# Substitutions in a nanobody against an EthD domain-containing protein

The target, an EthD domain-containing protein from a candidate division KSB1 bacterium: MTQQTVASSIQPLHHLYIIRNPGAVARFLENHSAILSSTLIEARRKIESHFGSQSPVILEVMRDPELHDFATLFVYGKTSLSPDEAGKRLRQFDREWFLKQSHAVLELLNFDVEYE

The starting nanobody: QVQLQESGGGLVQAGGSLRLSCAASGTSFIIDFMGWYRQAPGKEREFVAAIDTDGDADYADSVKGRFTISRDNAKNTVYLQMNSLKPEDTAVYYCAVLIVTDSPFRYAIYWGQGTQVTVSS

In silico complex, binder last:
Amino acid sequence: MTQQTVASSIQPLHHLYIIRNPGAVARFLENHSAILSSTLIEARRKIESHFGSQSPVILEVMRDPELHDFATLFVYGKTSLSPDEAGKRLRQFDREWFLKQSHAVLELLNFDVEYE
Amino acid sequence: QVQLQESGGGLVQAGGSLRLSCAASGTSFIIDFMGWYRQAPGKEREFVAAIDTDGDADYADSVKGRFTISRDNAKNTVYLQMNSLKPEDTAVYYCAVLIVTDSPFRYAIYWGQGTQVTVSS
Repeated sequence: MTQQTVASSIQPLHHLYIIRNPGAVARFLENHSAILSSTLIEARRKIESHFGSQSPVILEVMRDPELHDFATLFVYGKTSLSPDEAGKRLRQFDREWFLKQSHAVLELLNFDVEYE
Repeated sequence: QVQLQESGGGLVQAGGSLRLSCAASGTSFIIDFMGWYRQAPGKEREFVAAIDTDGDADYADSVKGRFTISRDNAKNTVYLQMNSLKPEDTAVYYCAVLIVTDSPFRYAIYWGQGTQVTVSS
């Protein structure tokens, strides 16, 4: 498999996600590309089925300020739902899909909501 | 700091039963999910079962009808009743908890150290 450029690693995701700091996200995906890129495409559909198709969903690499060189990819959707309803939907999303993913995915991705 | 203590593993004959337990301590946050994963030699860790605070459970297809997950919210303890065990169930079983906080750095899965289950034919 030939190496991909940074821009090509995130092109399939641009129509699915708002990508913050796309250079950092592209580099993160290159380190994990085969598993995470396909996972993120599927995840967008699962987020839509649980939260609706009109909510913005954001990708952002976050570094733990206490653990140097440790980074994860955060996937969070904006929602106007109440905390109780958003929490129930996030639990359904986790149970039906996220918790069944590979160990690598479970260690590298974090799914959450952000209230509007 | 979250700590997970597994117990109940061991050696059992095919067709037998075991009951695993895992107690979580060291957190004041609600544990949204408690669950079990397993890792056989030379294989990746795989999902077995999970249960939320309301008691809604889900299972891997390979264990449906044989395994039952349950949880005691007052004790922050999860159980896995494993019936009709098969040699292919031989694995290290890991307790896992998912804690969702209001901080972006604390939404994570925490893992136990694992307990060995060996099913002999």

The site is a helical surface of the target, with charged Arg91, Asp94, Arg95 and Lys100 near hydrophobic Leu99 and Leu106, plus a strand carrying Asn110 and Phe111. The binder meets it with all three CDR loops and several framework residues. Numbering is sequential along each chain, not by an antibody scheme.

All structures and outcomes here are computed, and none is measured. Each candidate is built on and compared with the baseline, the best design so far.

## 1. Asp52Tyr and Thr101Gly

Together, Asp52Tyr and Thr101Gly are predicted to disfavor binding. In CDR2, Tyr52 packs against target Arg95, which the aspartate only grazes, but binder Phe33 loses its packing on target Arg91, Asp94 and Arg95. That loss may outweigh the new contact. Position 101 makes no steady contact either way. The starting design remains the baseline.

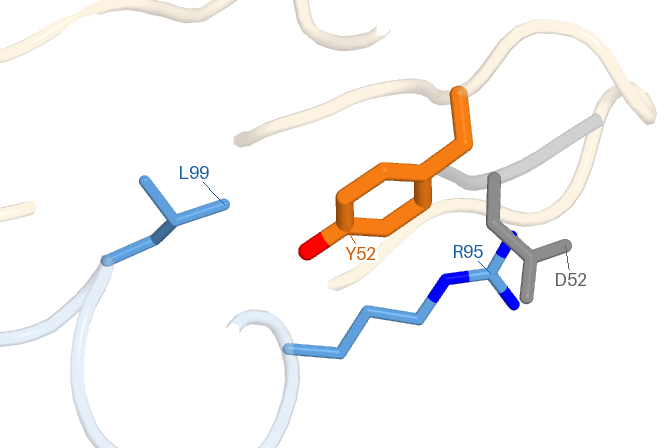
Asp52Tyr near target Arg95 and Leu99, with the old side chain gray, the new one orange and target residues blue. In every panel, a dashed line is a polar contact in that particular model; a bond that most other predictions lack is treated as absent in the text.

## 2. Thr53Asn and Asp58Ala

The model suggests that Thr53Asn with Asp58Ala raises affinity. Ala58 gives up a salt bridge to target Lys100 but stays against Arg95, while position 53 has no steady contact. Elsewhere in CDR2, Asp52 and Asp54 engage target Arg91, the latter through a salt bridge, so the loop may sit more favorably. Both substitutions are carried forward.

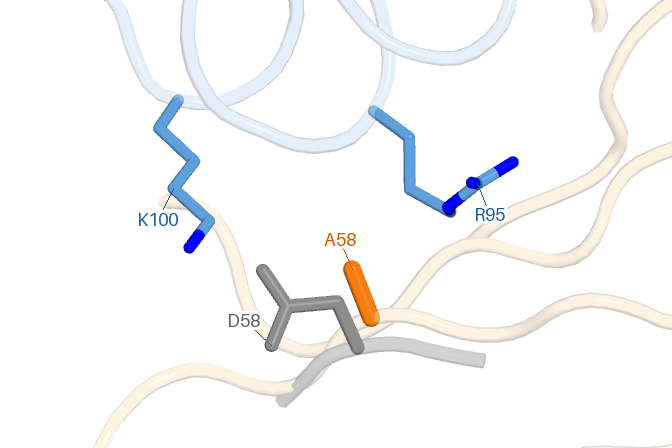
Asp58Ala near target Arg95 and Lys100.

## 3. Leu98Phe

Leu98Phe makes the binder bind better in the prediction. This CDR3 leucine only brushes target Asp94, whereas the larger ring reaches hydrophobic Leu99. Binder Arg106 also gains packing on target Leu90, a salt bridge to Asp94 and a backbone hydrogen bond to Asn110, so part of the benefit may be indirect. Phe98 joins the baseline.

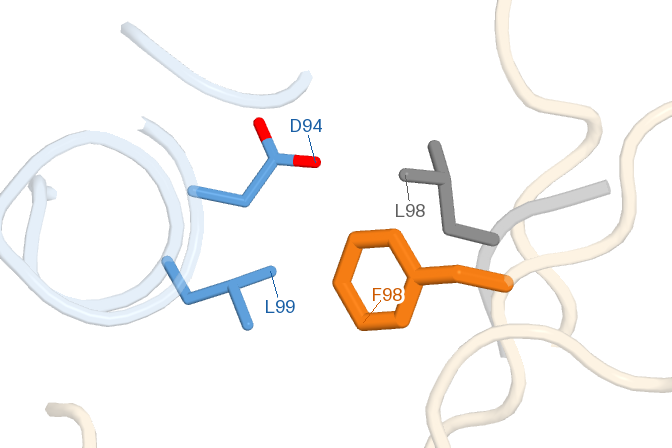
Leu98Phe near target Asp94 and Leu99.

## 4. Phe33Met, Phe98Trp and Phe105Gln

Introduce Phe33Met, Phe98Trp and Phe105Gln, and predicted binding declines sharply. Trp98 still meets target Leu99, but Met33 in CDR1 loses the ring's broad contact with the helix, and Gln105 in CDR3 leaves target Asp64 and Thr72, only skimming Phe74. Losing two aromatic contacts at once is a plausible cause. The baseline stands.

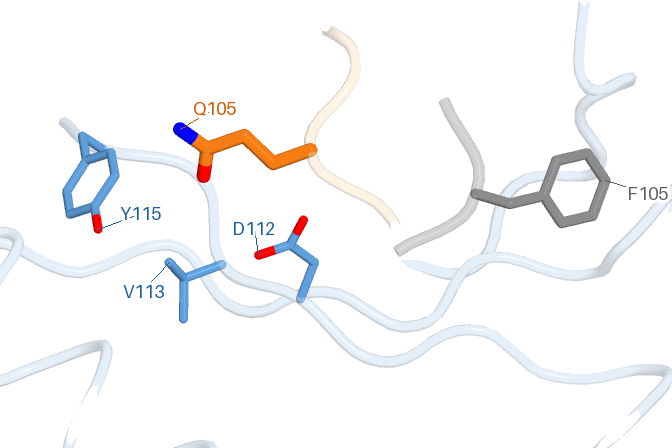
Phe105Gln near target Asp112, Val113 and Tyr115, with the old binder laid onto the new pose.

## 5. Ala58Gly and Arg106Tyr

The binder with Ala58Gly and Arg106Tyr is a weaker predicted hit than the baseline. Gly58 lacks the methyl group that rests on target Arg95. Tyr106 turns toward target Asp64 and Phe74, abandoning the Asp94 salt bridge and the hydrogen bonds to Asn110 and Phe111. Either change could contribute, and neither is kept.

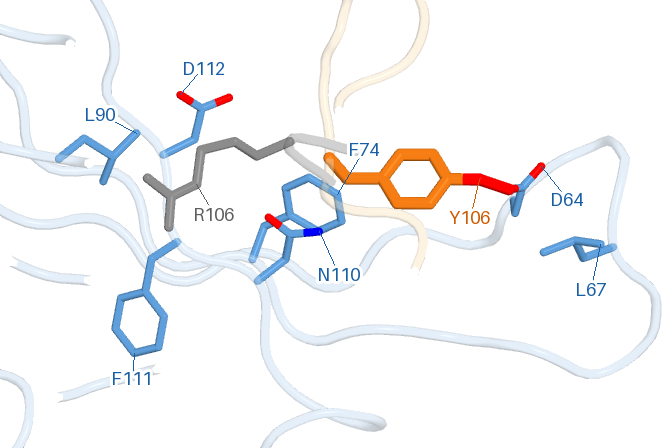
Arg106Tyr among target Asp64, Phe74, Leu90, Asn110 and Phe111.

## 6. Phe98Val and Phe105Ser

After Phe98Val and Phe105Ser, the binder is expected to lose affinity. Valine hardly reaches target Leu99. Ser105 keeps contact with target Phe74 and hydrogen-bonds to Asn110, but leaves Asp64 and Thr72. The smaller side chains probably bury less surface, and both are dropped.

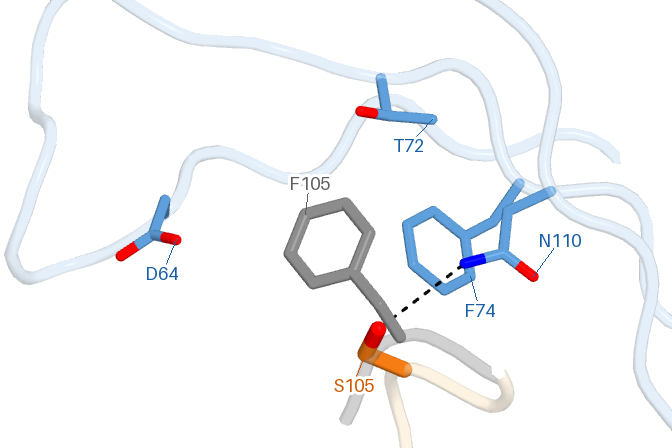
Phe105Ser near target Asp64, Thr72, Phe74 and Asn110.

## 7. Phe33Leu

Phe33Leu, within the binding region, disfavors predicted binding. Leucine retains target Leu99 but loses Arg91, Asp94 and Arg95. Hydrophobicity alone seems insufficient: a broad ring can also lie against the carbon portions of those charged side chains. Phe33 stays.

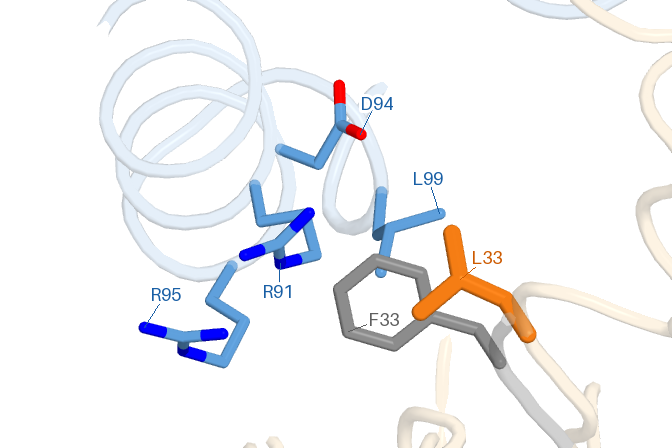
Phe33Leu near target Arg91, Asp94, Arg95 and Leu99.

## 8. Phe33Tyr and Tyr107Asn

The model suggests that Phe33Tyr with Tyr107Asn lowers affinity. Tyr33 gains a hydrogen bond to target Asp94 but loses both arginines. In CDR3, Asn107 gives up the tyrosine's hydrogen bond to Asp94 and its packing on target Phe98. One hydrogen bond thus replaces another while packing shrinks, which may explain the result. Neither substitution is retained.

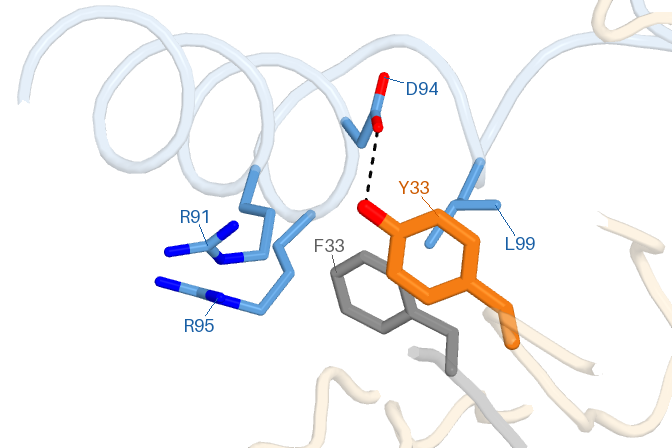
Phe33Tyr near target Arg91, Asp94, Arg95 and Leu99.

## 9. Arg106Phe

Arg106Phe makes the binder bind worse in the model. The ring settles on target Phe74, while binder Phe105 loses that contact. Arginine's salt bridge, hydrogen bonds and packing on target Leu90 and Asp112 all disappear, suggesting that this acidic neighborhood suits a long, positive side chain. Arg106 stays.

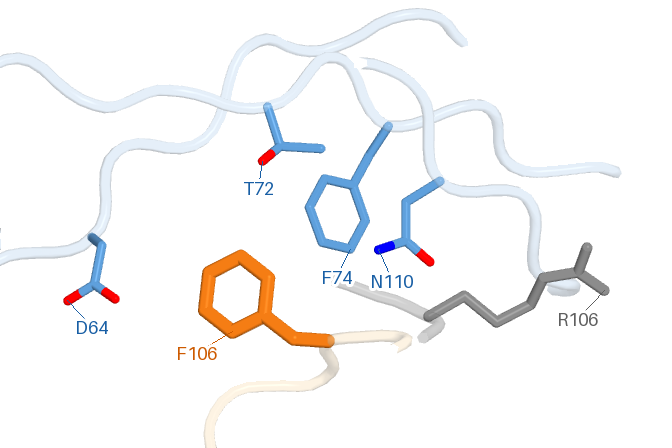
Arg106Phe near target Asp64, Thr72, Phe74 and Asn110, with the old binder laid onto the new pose.

## 10. Asp52Ser, Phe98Leu and Ile109Pro

Introduce Asp52Ser, Phe98Leu and Ile109Pro, and the prediction is a steep decline in binding. Ser52 loses the aspartate's salt bridge to target Arg95, Leu98 only grazes target Leu99, and Pro109 in CDR3 loosens the contact with target Leu106. Proline may also constrain the loop. All three are discarded, with their individual costs unresolved.

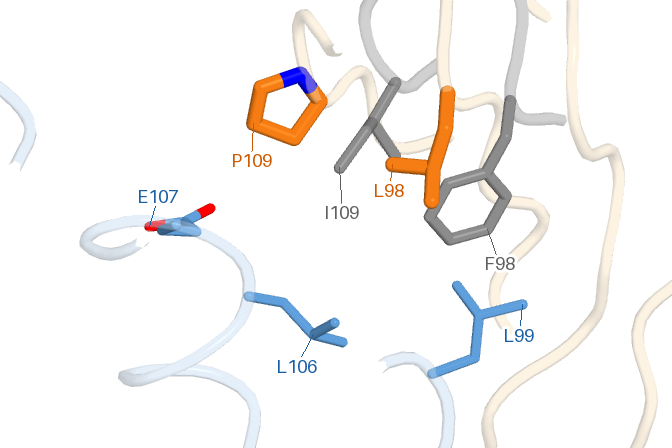
Phe98Leu and Ile109Pro near target Leu99, Leu106 and Glu107.

## 11. Phe29Asn, Asp56Ile and Phe105Pro

The binder with Phe29Asn, Asp56Ile and Phe105Pro is a predicted hit comparable to the baseline. Position 29 makes no steady contact, and Ile56 rests on target Arg95 as the aspartate does. Pro105 shifts to target Asn110 while binder Pro104 takes over Phe74, perhaps compensating for the missing ring. The baseline is unchanged.

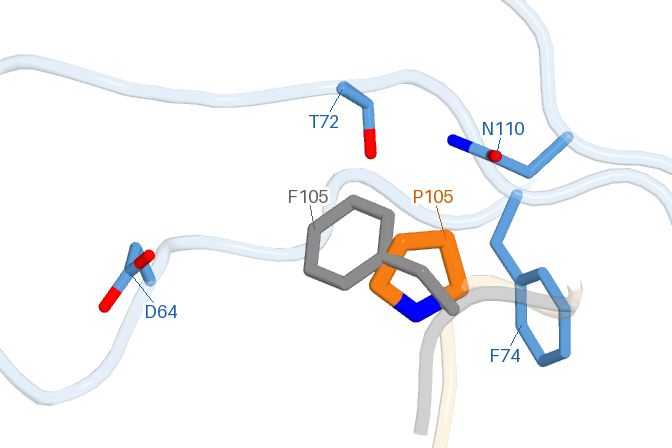
Phe105Pro near target Asp64, Thr72, Phe74 and Asn110.

## 12. Asp32Ile, Val100Asp and Phe105Lys

After Asp32Ile, Val100Asp and Phe105Lys, the binder shows a computed gain in affinity. Ile32 in CDR1 packs on target Arg91, where the baseline's aspartate has no steady contact, and binder Asp52 and Asn53 form polar bonds to that arginine. Lys105 lies along target Thr72 and Asn110 and hydrogen-bonds to the Glu107 backbone, while binder Pro104 covers Phe74. Position 100 makes no steady contact. The credit cannot be divided, and all three enter the baseline.

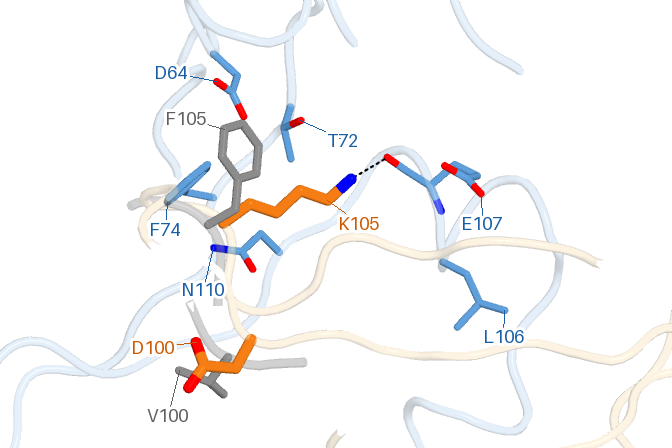
Phe105Lys and Val100Asp with target Thr72, Phe74, Glu107 and Asn110.

## 13. Asn53Trp and Arg106Glu

Asn53Trp and Arg106Glu together are predicted to strongly disfavor binding. Trp53 loses the hydrogen bond to target Arg91. Glu106 touches target Phe74 and Asn110 but forfeits arginine's polar network, and its negative charge is probably ill suited to target Asp94 and Asp112. Neither is kept.

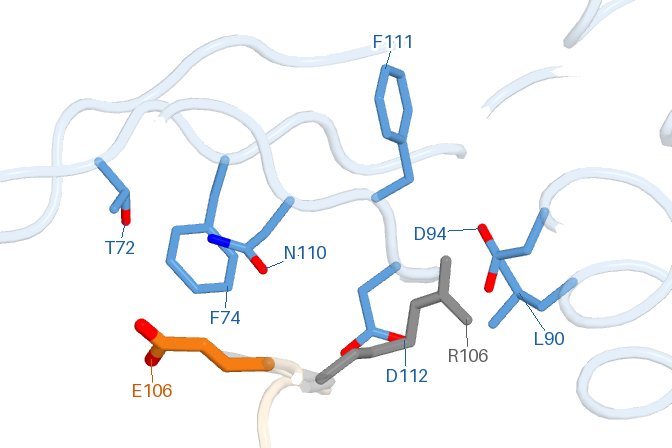
Arg106Glu among target Phe74, Asp94, Asn110 and Asp112.

## 14. Ile32Leu, Asp52Asn and Asp54Ser

The model suggests that Ile32Leu, Asp52Asn and Asp54Ser leave affinity far lower than before. None of the new residues holds a steady contact. Leu32 leaves target Arg91, and neutralizing both CDR2 aspartates removes their salt bridges to Arg91 and, for Asp52, Arg95. Charge pairing likely matters here, though the leucine may share the blame. The baseline holds.

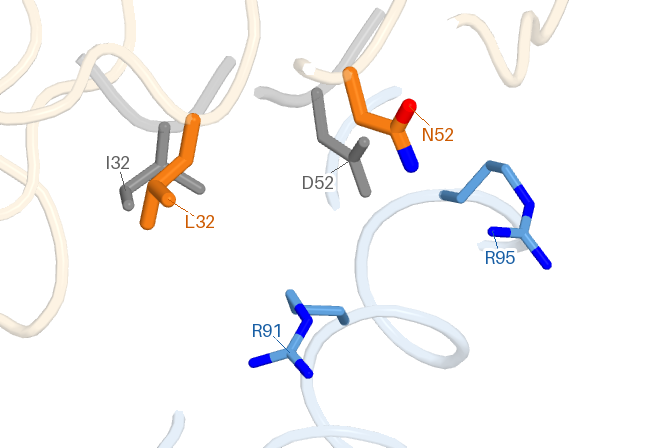
Asp52Asn and Ile32Leu near target Arg91 and Arg95.

## 15. Phe33Met and Ala57Ser

Phe33Met with Ala57Ser makes predicted binding much worse. Methionine keeps target Arg95 and Leu99 but loses Arg91 and Asp94, and binder Ile32 and Asn53 also release Arg91. Position 57 only brushes Arg95 in either form. Given the result with Phe33Leu, the missing ring is the likelier cause. Both are dropped.

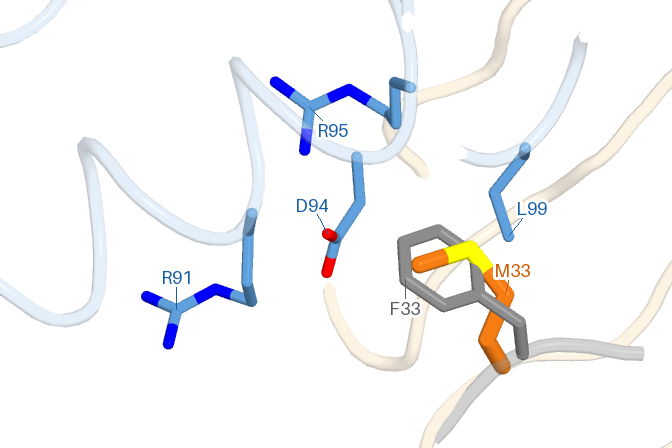
Phe33Met near target Arg91, Asp94, Arg95 and Leu99.

## 16. Asn53Asp

Introduce Asn53Asp, and predicted binding stays about level. The hydrogen bond to target Arg91 becomes a salt bridge, but binder Asp52 and Asp54 already pair with that arginine, so another charge may add little. The baseline keeps Asn53.

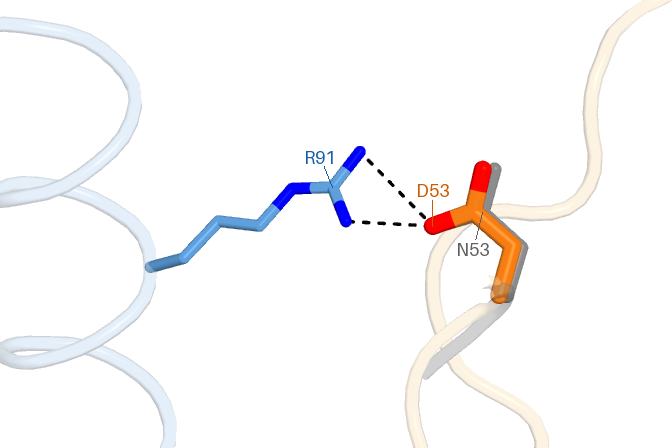
Asn53Asp near target Arg91.

## 17. Arg106Tyr

The binder with Arg106Tyr alone is a weaker predicted hit. Tyrosine only skims target Asn110 and Asp112, and binder Lys105 loses target Thr72 and Glu107. As with phenylalanine, a neutral ring appears unable to replace arginine's network. Arg106 remains.

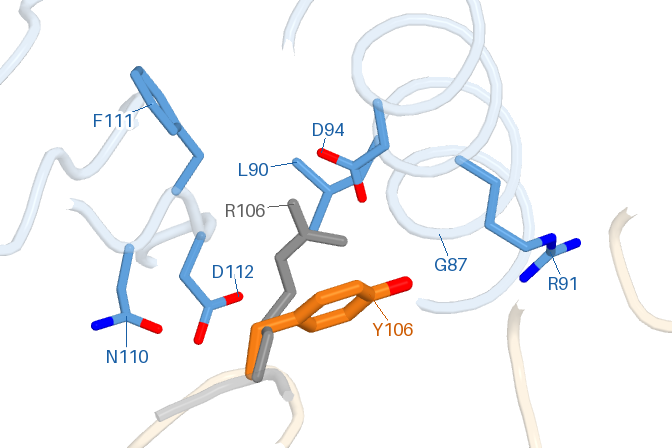
Arg106Tyr among target Leu90, Asp94, Asn110, Phe111 and Asp112.

## 18. Ile32Asp, Tyr107His and Ile109Asp

After Ile32Asp, Tyr107His and Ile109Asp, the binder is expected to lose a great deal of affinity. Asp32 retreats from target Arg91, His107 loses the hydrogen bond to Asp94, and Asp109 scarcely meets Leu106, a hydrophobic surface unlikely to suit a carboxylate. Three contacts weaken together, and the baseline stands.

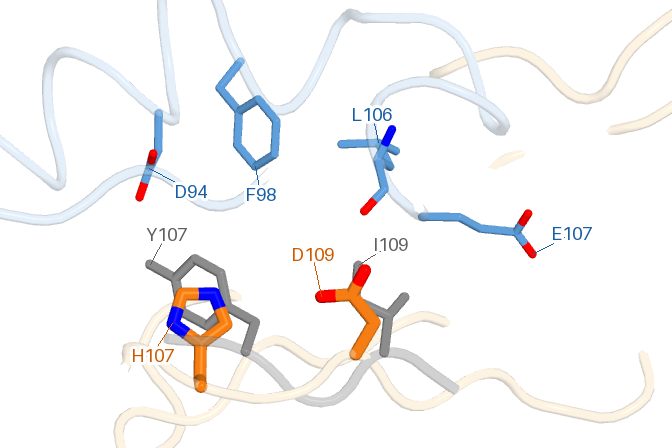
Tyr107His and Ile109Asp near target Asp94, Phe98, Leu106 and Glu107.

## 19. Tyr107His

Tyr107His on its own disfavors binding in the model. Histidine packs on target Asn110 and makes a backbone hydrogen bond there, but no longer engages Asp94. Tyrosine's longer reach and hydroxyl group probably suit that aspartate better. Tyr107 stays.

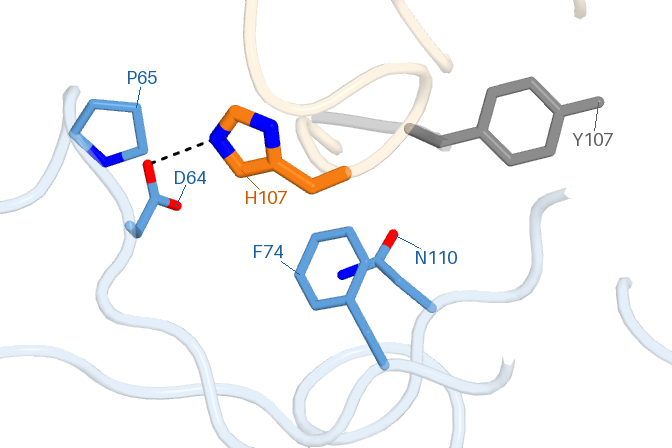
Tyr107His near target Asp64, Pro65, Phe74 and Asn110, with the old binder laid onto the new pose.

## What the predictions favor

The best design is candidate 12, carrying Asp32Ile, Thr53Asn, Asp58Ala, Leu98Phe, Val100Asp and Phe105Lys. It is predicted to bind far better than the start, with a confidently modelled interface.

Final sequence: QVQLQESGGGLVQAGGSLRLSCAASGTSFIIIFMGWYRQAPGKEREFVAAIDNDGDAAYADSVKGRFTISRDNAKNTVYLQMNSLKPEDTAVYYCAVFIDTDSPKRYAIYWGQGTQVTVSS

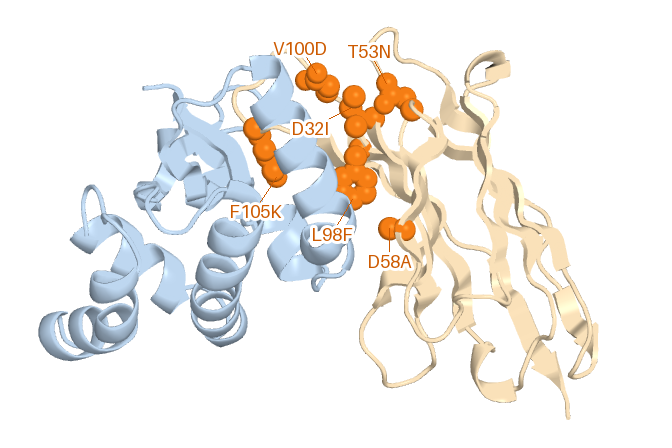
The final complex, with the target pale blue, the binder pale orange and side chains that differ from the start as orange spheres.

Around target Arg91 and Arg95, the predictions favor acidic CDR2 residues, notably Asp52 and Asp54, alongside packing from Ile32 and Ala58, although these positions are only tested in combination. Binder position 53 accepts asparagine or aspartate.

Around target Leu99 and Leu106, they favor phenylalanine at binder positions 33 and 98, with a hydrophobic residue such as isoleucine at 109. Framework Tyr37, Phe47 and Trp111 complete this surface but are never varied.

At target Asp94 and the adjacent strand, they favor binder Arg106 for its charge and hydrogen bonds, and Tyr107 for its ring and hydroxyl. Position 105 appears more tolerant, with lysine or proline accommodated when binder Pro104 covers target Phe74.

The predictions argue against replacing either phenylalanine with an aliphatic side chain, neutralizing Asp52 and Asp54, putting a ring or an acid at 106, shortening Tyr107, or placing proline or aspartate at 109.